The target was UPF0102 protein SAMN02745247_02071 from Butyrivibrio hungatei.

Target sequence: MSSKEIGKWYEIVAREYIKSNGGRILDANFRAKCGEIDIIAGDGEYLCFIEVKYRKDAKYGGPEAAVSLSKQKKICKTSLFYLLCHSLSEDIPIRYDVISISGEQDSVSIHWDKDSFDFI

Starting binder sequence: MTAEEEFERKARQFIRILVNQGIVDRDRLLRIGREAIREVYGGEEMQERYFPLYDELVDEILEEHARAQ

This is the structural model for those sequences.
């Protein structure tokens, strides 16, 4: 099973986690020329652009736990495209989140890091 | 042989993760599985092969879960 296929299973885990925690799934795998966003969701008043990360081992405090600046820039640019494509108001509160899934087998930890990074 | 065994191992892991999150409604687990299999596997033949296998695994894991309560 390829890493891309494995990633799709974990993206669905993340979407179900969002729903179980009060979120509403609006779109998944939104693609533009400038990048891709894994999940777009509503959480209260916020429109959330969410990156899903899976790690086999839960290395404590490692730099691979964070979304790189390069990826953050791509997500932010792609989110503007989403707003344009859906004719959304500039007044909508926007948030950039990360869902981290770590562990092996059926023993995983899921963390929804709300407001993980700012628009850049 | 190996493709089906790999699917079963991943699907069991997936279902158990969902159940551990508190998703224990059979119909919901089946719908999630259809969505997952469609996204992971592109061919209609593979989907038709894996849907019934997934459903069996859901029933097996829900029975395991019920016994552990």

None of these binders was made or assayed; all structures and binding effects are predictions.

## Variant 1: Y41->F

Y41->F greatly reduced predicted binding relative to the baseline (the best design so far, here the starting binder) and was discarded. Removing the hydroxyl left this loop residue as marginally in contact with target M1 and W9 as before. Elsewhere, binder R16 stopped packing against target D106, but the contacts did not readily explain so large an effect.

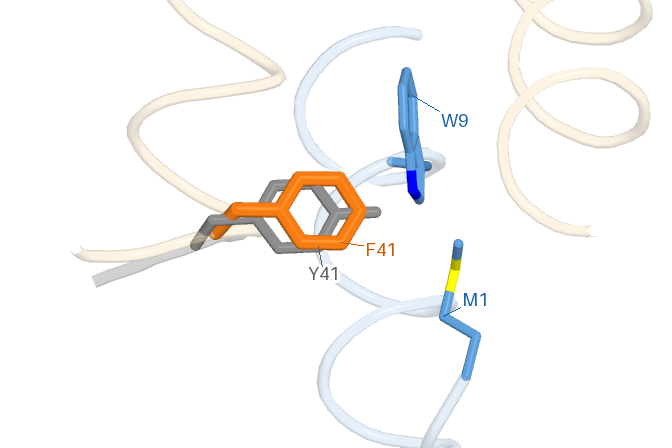
Y41->F near target M1 and W9, with the old side chain in gray, the new one in orange and target residues in blue. The close-ups each come from a single predicted structure, whose polar contacts are dashed; the text counts only contacts that most of the models share.

## Variant 2: R16->K

With R16->K installed, the design was predicted to be a superior binder and became the baseline. The arginine, on helix 1, had only packed against target D106, whereas lysine kept that contact and added a salt bridge. Both are positively charged, so the shorter lysine may simply have placed its charge better against the carboxylate.

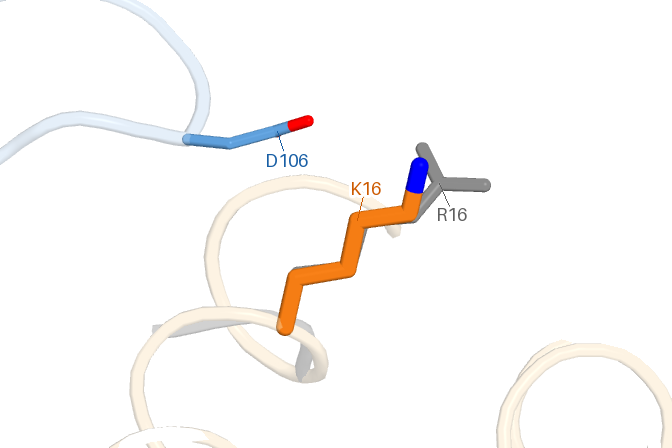
R16->K beside target D106.

## Variant 3: N20->H

The modelled interface for N20->H was worse than that of the baseline, and the change was dropped. Asparagine and histidine at this helix 1 position both only grazed target D106. The ring found no new partner here, though the contacts gave no clear cause for the decline.

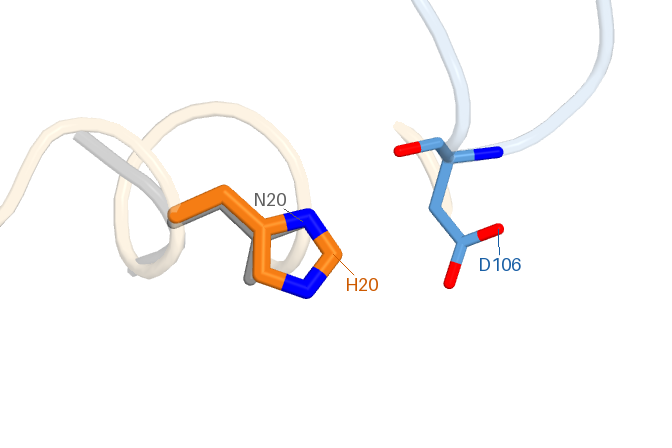
N20->H near target D106.

## Variant 4: A11->N/L18->R/Q21->L/R28->E

In silico, A11->N/L18->R/Q21->L/R28->E sharply lowered affinity, and the set was rejected. On helix 1, binder R18 added a salt bridge to target E16, L21 kept target Y17 but traded I110 for S20, and N11 stayed at the fringe of target W9. On helix 2, R28->E abolished the existing salt bridge to target E16, and binder E35 lost its bridge to target R15.

Placing a carboxylate near acidic target E16 was a plausible liability, although no change was tested alone.

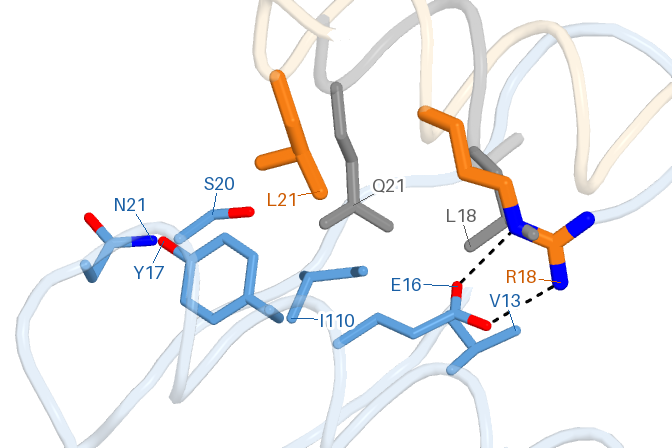
Q21->L and L18->R with target V13, E16, Y17, S20 and I110.

## Variant 5: R9->E/Q21->I

R9->E/Q21->I improved predicted binding, and both helix 1 changes entered the baseline. Binder residue 9 had no stable target contact before or after. The glutamine at 21 had packed against target Y17 and I110, while isoleucine retained only Y17. A nonpolar side chain may have suited that aromatic ring, but the contacts neither explained the gain nor showed which change produced it.

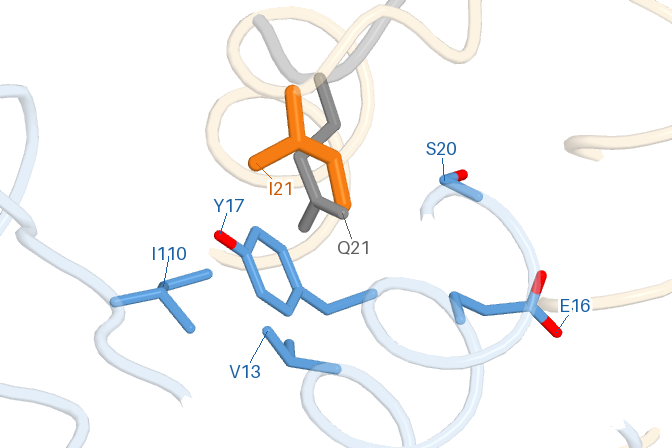
Q21->I with target V13, E16, Y17, S20 and I110.

## Variant 6: E6->I

The design carrying E6->I was predicted to bind about as well as the baseline, which was retained. Early in helix 1, the glutamate's hydrogen bond to the backbone of target M1 gave way to isoleucine packing against the same residue. The two interactions appeared to be of similar value.

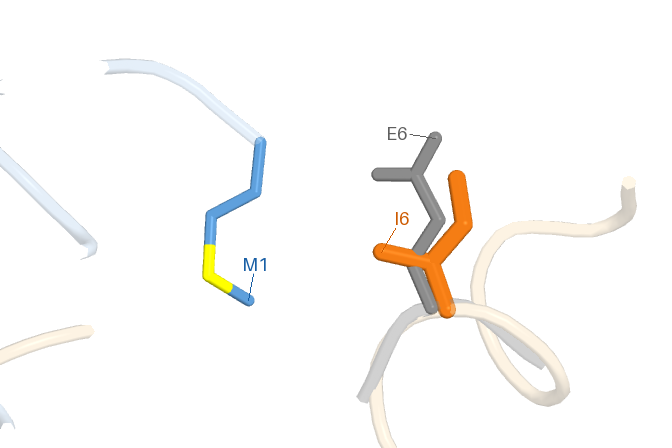
E6->I beside target M1.

## Variant 7: K10->M/Q13->L/I17->L/N20->H

K10->M/Q13->L/I17->L/N20->H gave a better modelled interface and became the baseline. All four changes lay along helix 1. Binder M10 kept the lysine's contacts with target M1 and W9 and added Y10. Binder L13 packed against target Y10, replacing a hydrogen bond to it and a contact with Q105. Binder L17 kept target V13 and V108 and also reached Y10 and I101, while H20 now lay against target V108.

Three nonpolar side chains thus converged on target Y10, suggesting that covering this ring was favorable, though individual contributions were not separated. N20->H had been unfavorable alone, so it either depended on its new neighbors or was outweighed by them.

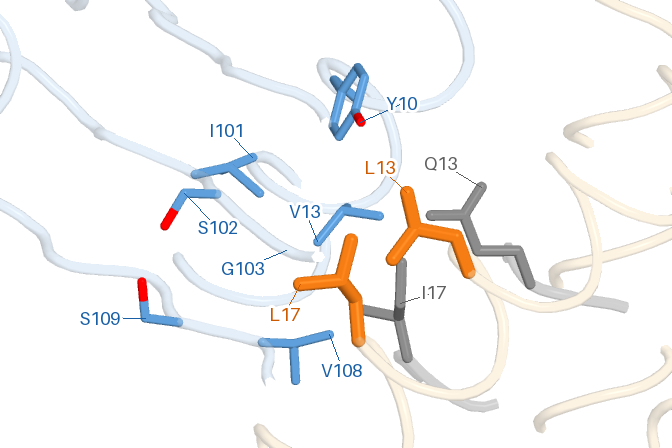
I17->L and Q13->L with target Y10, V13, I101 and V108.

## Variant 8: F51->Y/I61->V

F51->Y/I61->V left computed affinity essentially unaltered and was not adopted. Both positions lay on helix 3 and had no persistent target contact with either side chain, consistent with tolerance of conservative changes away from the interface.

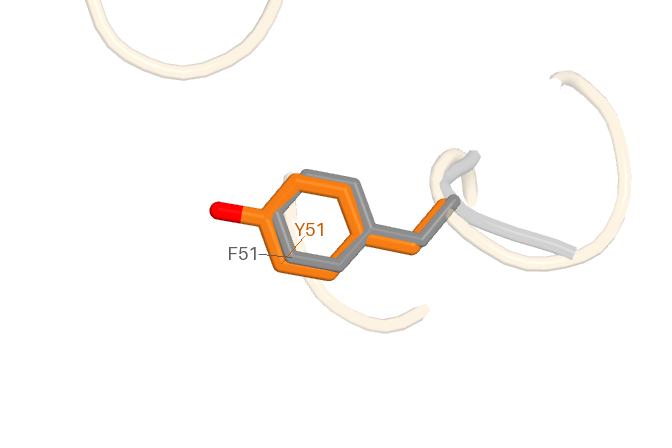
F51->Y, with no target residue close enough to be drawn.

## Variant 9: M10->S/I23->T

M10->S/I23->T reduced predicted binding, and the baseline stood. Serine at binder position 10 still touched target M1 and W9 but no longer reached Y10. In the loop after helix 1, threonine lost the packing that isoleucine had made against target E16. Both changes substituted smaller, more polar side chains, and either loss of coverage could have been responsible.

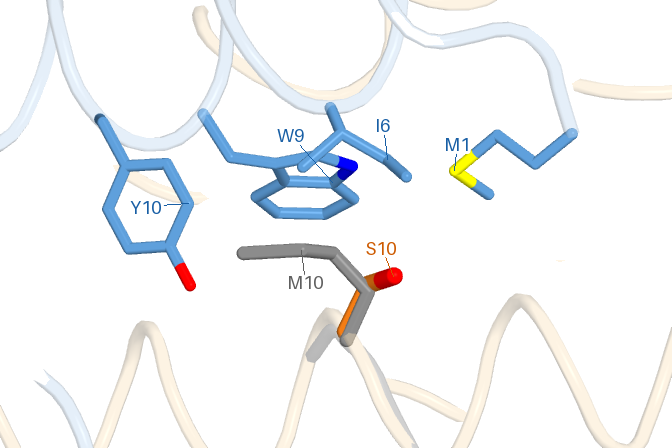
M10->S with target M1, I6, W9 and Y10.

## Variant 10: M10->F

With M10->F installed, the design was predicted to be an inferior binder and was set aside. Phenylalanine kept target M1 and gained I6 but lost both W9 and Y10. Hydrophobicity alone was evidently insufficient: flexible methionine probably fitted against the two aromatic residues in a way that a rigid ring could not.

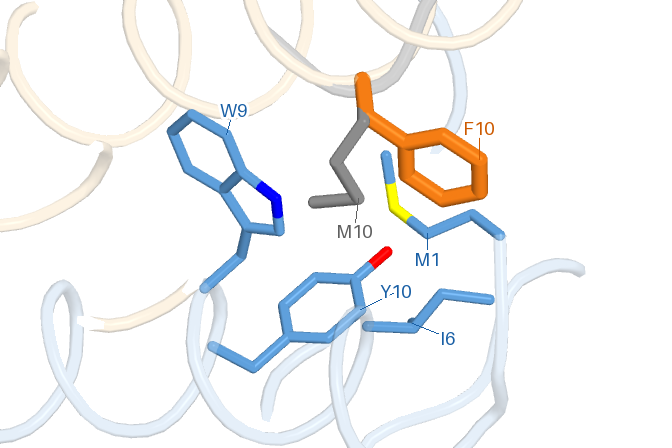
M10->F with target M1, I6, W9 and Y10.

## Variant 11: L17->V/A36->V

The modelled interface for L17->V/A36->V was poorer than the baseline's, and neither change was kept. Binder V17 held target V13 and V108 but lost Y10 and I101, repeating the contacts of the earlier isoleucine. On helix 2, binder V36 added target I12 to the alanine's contact with W9. Binder L13 also lost target Y10, and binder K16 its salt bridge to target D106.

The pattern suggested that side chains branched close to the backbone lacked leucine's reach at position 17, although A36->V may have contributed.

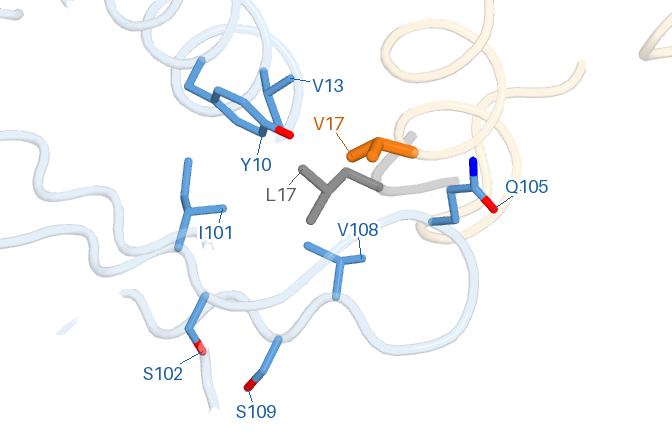
L17->V with target Y10, V13, I101 and V108.

## Variant 12: F14->I/H20->M/I23->N/E39->Q

In silico, F14->I/H20->M/I23->N/E39->Q lowered affinity by a wide margin and was discarded. Binder I14, on helix 1, kept target W9 and V13 but exchanged I12 for Y10. Binder M20 extended from target V108 to S109 and I110, whereas N23 retained little of the loop's contact with target E16. On helix 2, binder Q39 preserved a backbone hydrogen bond to target K8 but lost the glutamate's packing on I12 and salt bridge to R15.

Uncovering target I12 and removing a charge pair were plausible causes, but the cost could not be assigned to one change.

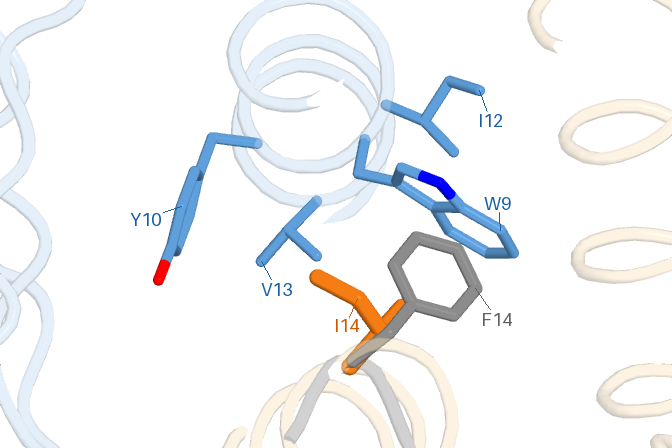
F14->I with target W9, Y10, I12 and V13.

## Variant 13: E9->D

E9->D did essentially nothing to predicted binding and was not carried forward. In the current baseline, binder E9 formed a salt bridge with target K56, which the shorter aspartate did not maintain. That bridge therefore seemed to contribute little.

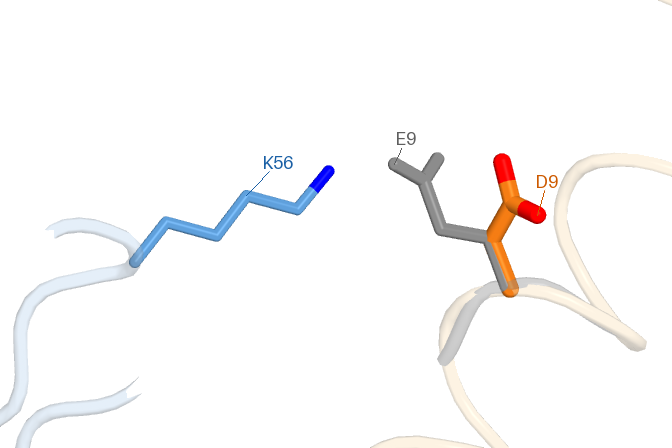
E9->D near target K56.

## Variant 14: I61->V

With I61->V alone, the design was predicted to be an equivalent binder, so isoleucine stayed. This helix 3 position again made no lasting target contact. Helix 1 gained contacts with target E104 and Q105 while binder K16 lost its bridge to target D106, which may have reflected variability in how that target loop was modelled.

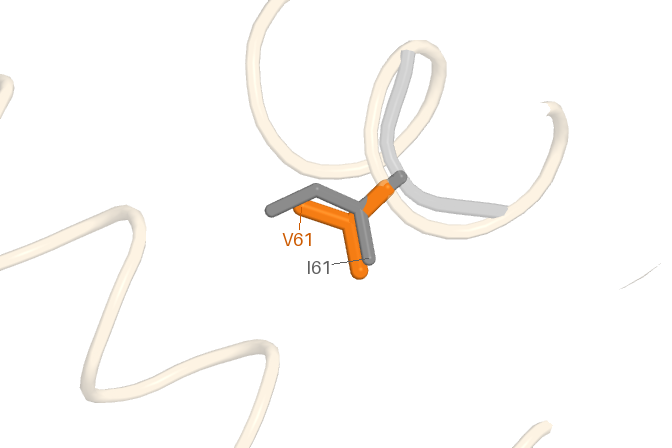
I61->V, with no target residue near enough to be shown.

## Variant 15: F7->Y

The modelled interface for F7->Y was about equal to that of the baseline, which remained in place. Both rings packed from helix 1 against target W9, and the added hydroxyl formed no hydrogen bond to the target. Binder A36 gained target I12 and binder L18 lost target V13, with no apparent net effect.

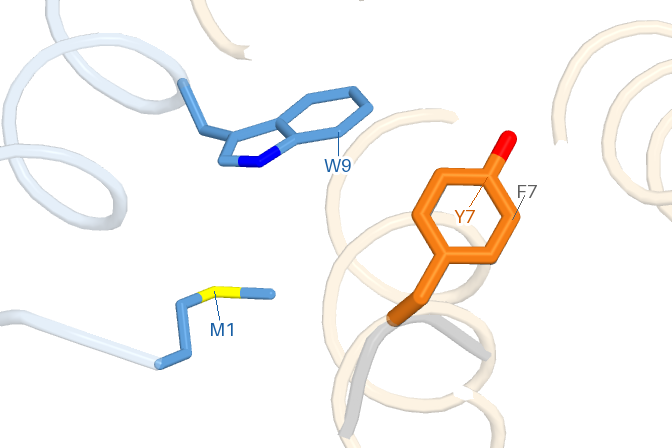
F7->Y with target M1 and W9.

## Variant 16: F14->M/H20->R

F14->M/H20->R lowered computed affinity and was rejected. Methionine at binder position 14 touched the same target residues as phenylalanine, W9, I12 and V13. Arginine at 20 replaced packing against target V108 with hydrogen bonds to the backbone of D106 and V108. Nearby, binder L17 lost target I101 and binder I21 lost target E16.

The new hydrogen bonds may not have repaid the lost packing, or methionine may have covered its site less fully than a ring; the two effects were not separated.

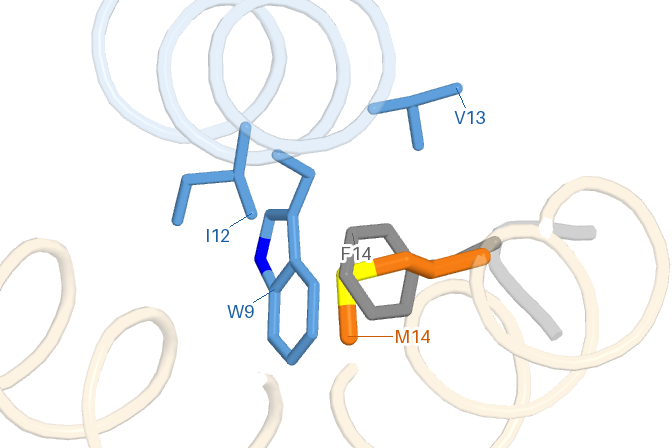
F14->M with target W9, I12 and V13.

## Final design

The best design was variant 7, which carried R9->E/K10->M/Q13->L/R16->K/I17->L/N20->H/Q21->I, all on helix 1. It was predicted to bind far better than the starting binder, and its interface was modelled with confidence.

Final binder sequence: MTAEEEFEEMARLFIKLLVHIGIVDRDRLLRIGREAIREVYGGEEMQERYFPLYDELVDEILEEHARAQ

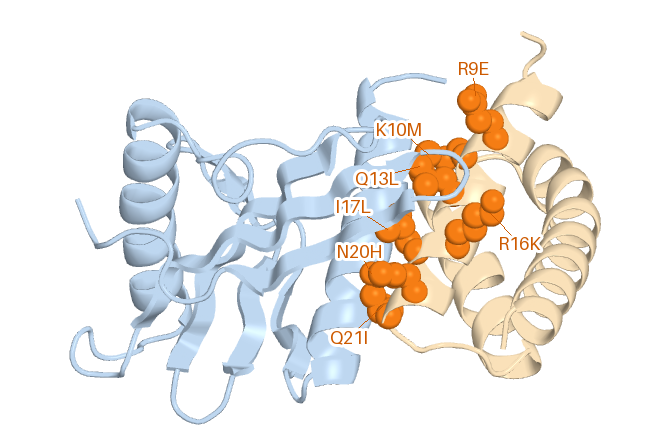
The final complex, with the target in pale blue, the binder in pale orange and side chains that differ from the start as orange spheres.

## What the target favored

The predictions favored nonpolar coverage of target W9, Y10, I12 and V13, extending to I101 and V108. Binder helix 1 supplied most of it, with flexible methionine at 10, leucines at 13 and 17, and phenylalanine at 14. Either phenylalanine or tyrosine served at binder position 7, and A36 and V40 of helix 2 also packed against target W9. Binder I21 lay against target Y17 and I23 against target E16.

Around this patch, the favored design paired opposite charges: binder K16 with target D106, binder R28 with target E16, and binder E39 with target R15. Of these, only the lysine was supported by a single change. Binder positions 6, 9, 51 and 61 tolerated the replacements made in variants 6, 8, 13 and 14.

The predictions argued against phenylalanine at binder position 10, removing the hydroxyl of Y41, and introducing H20 without the accompanying helix 1 changes. Less certainly, because they appeared only in combinations, they also disfavored small or polar residues at 10 and 23, valine at 17, replacing F14, and reversing or removing the charges at 28 and 39.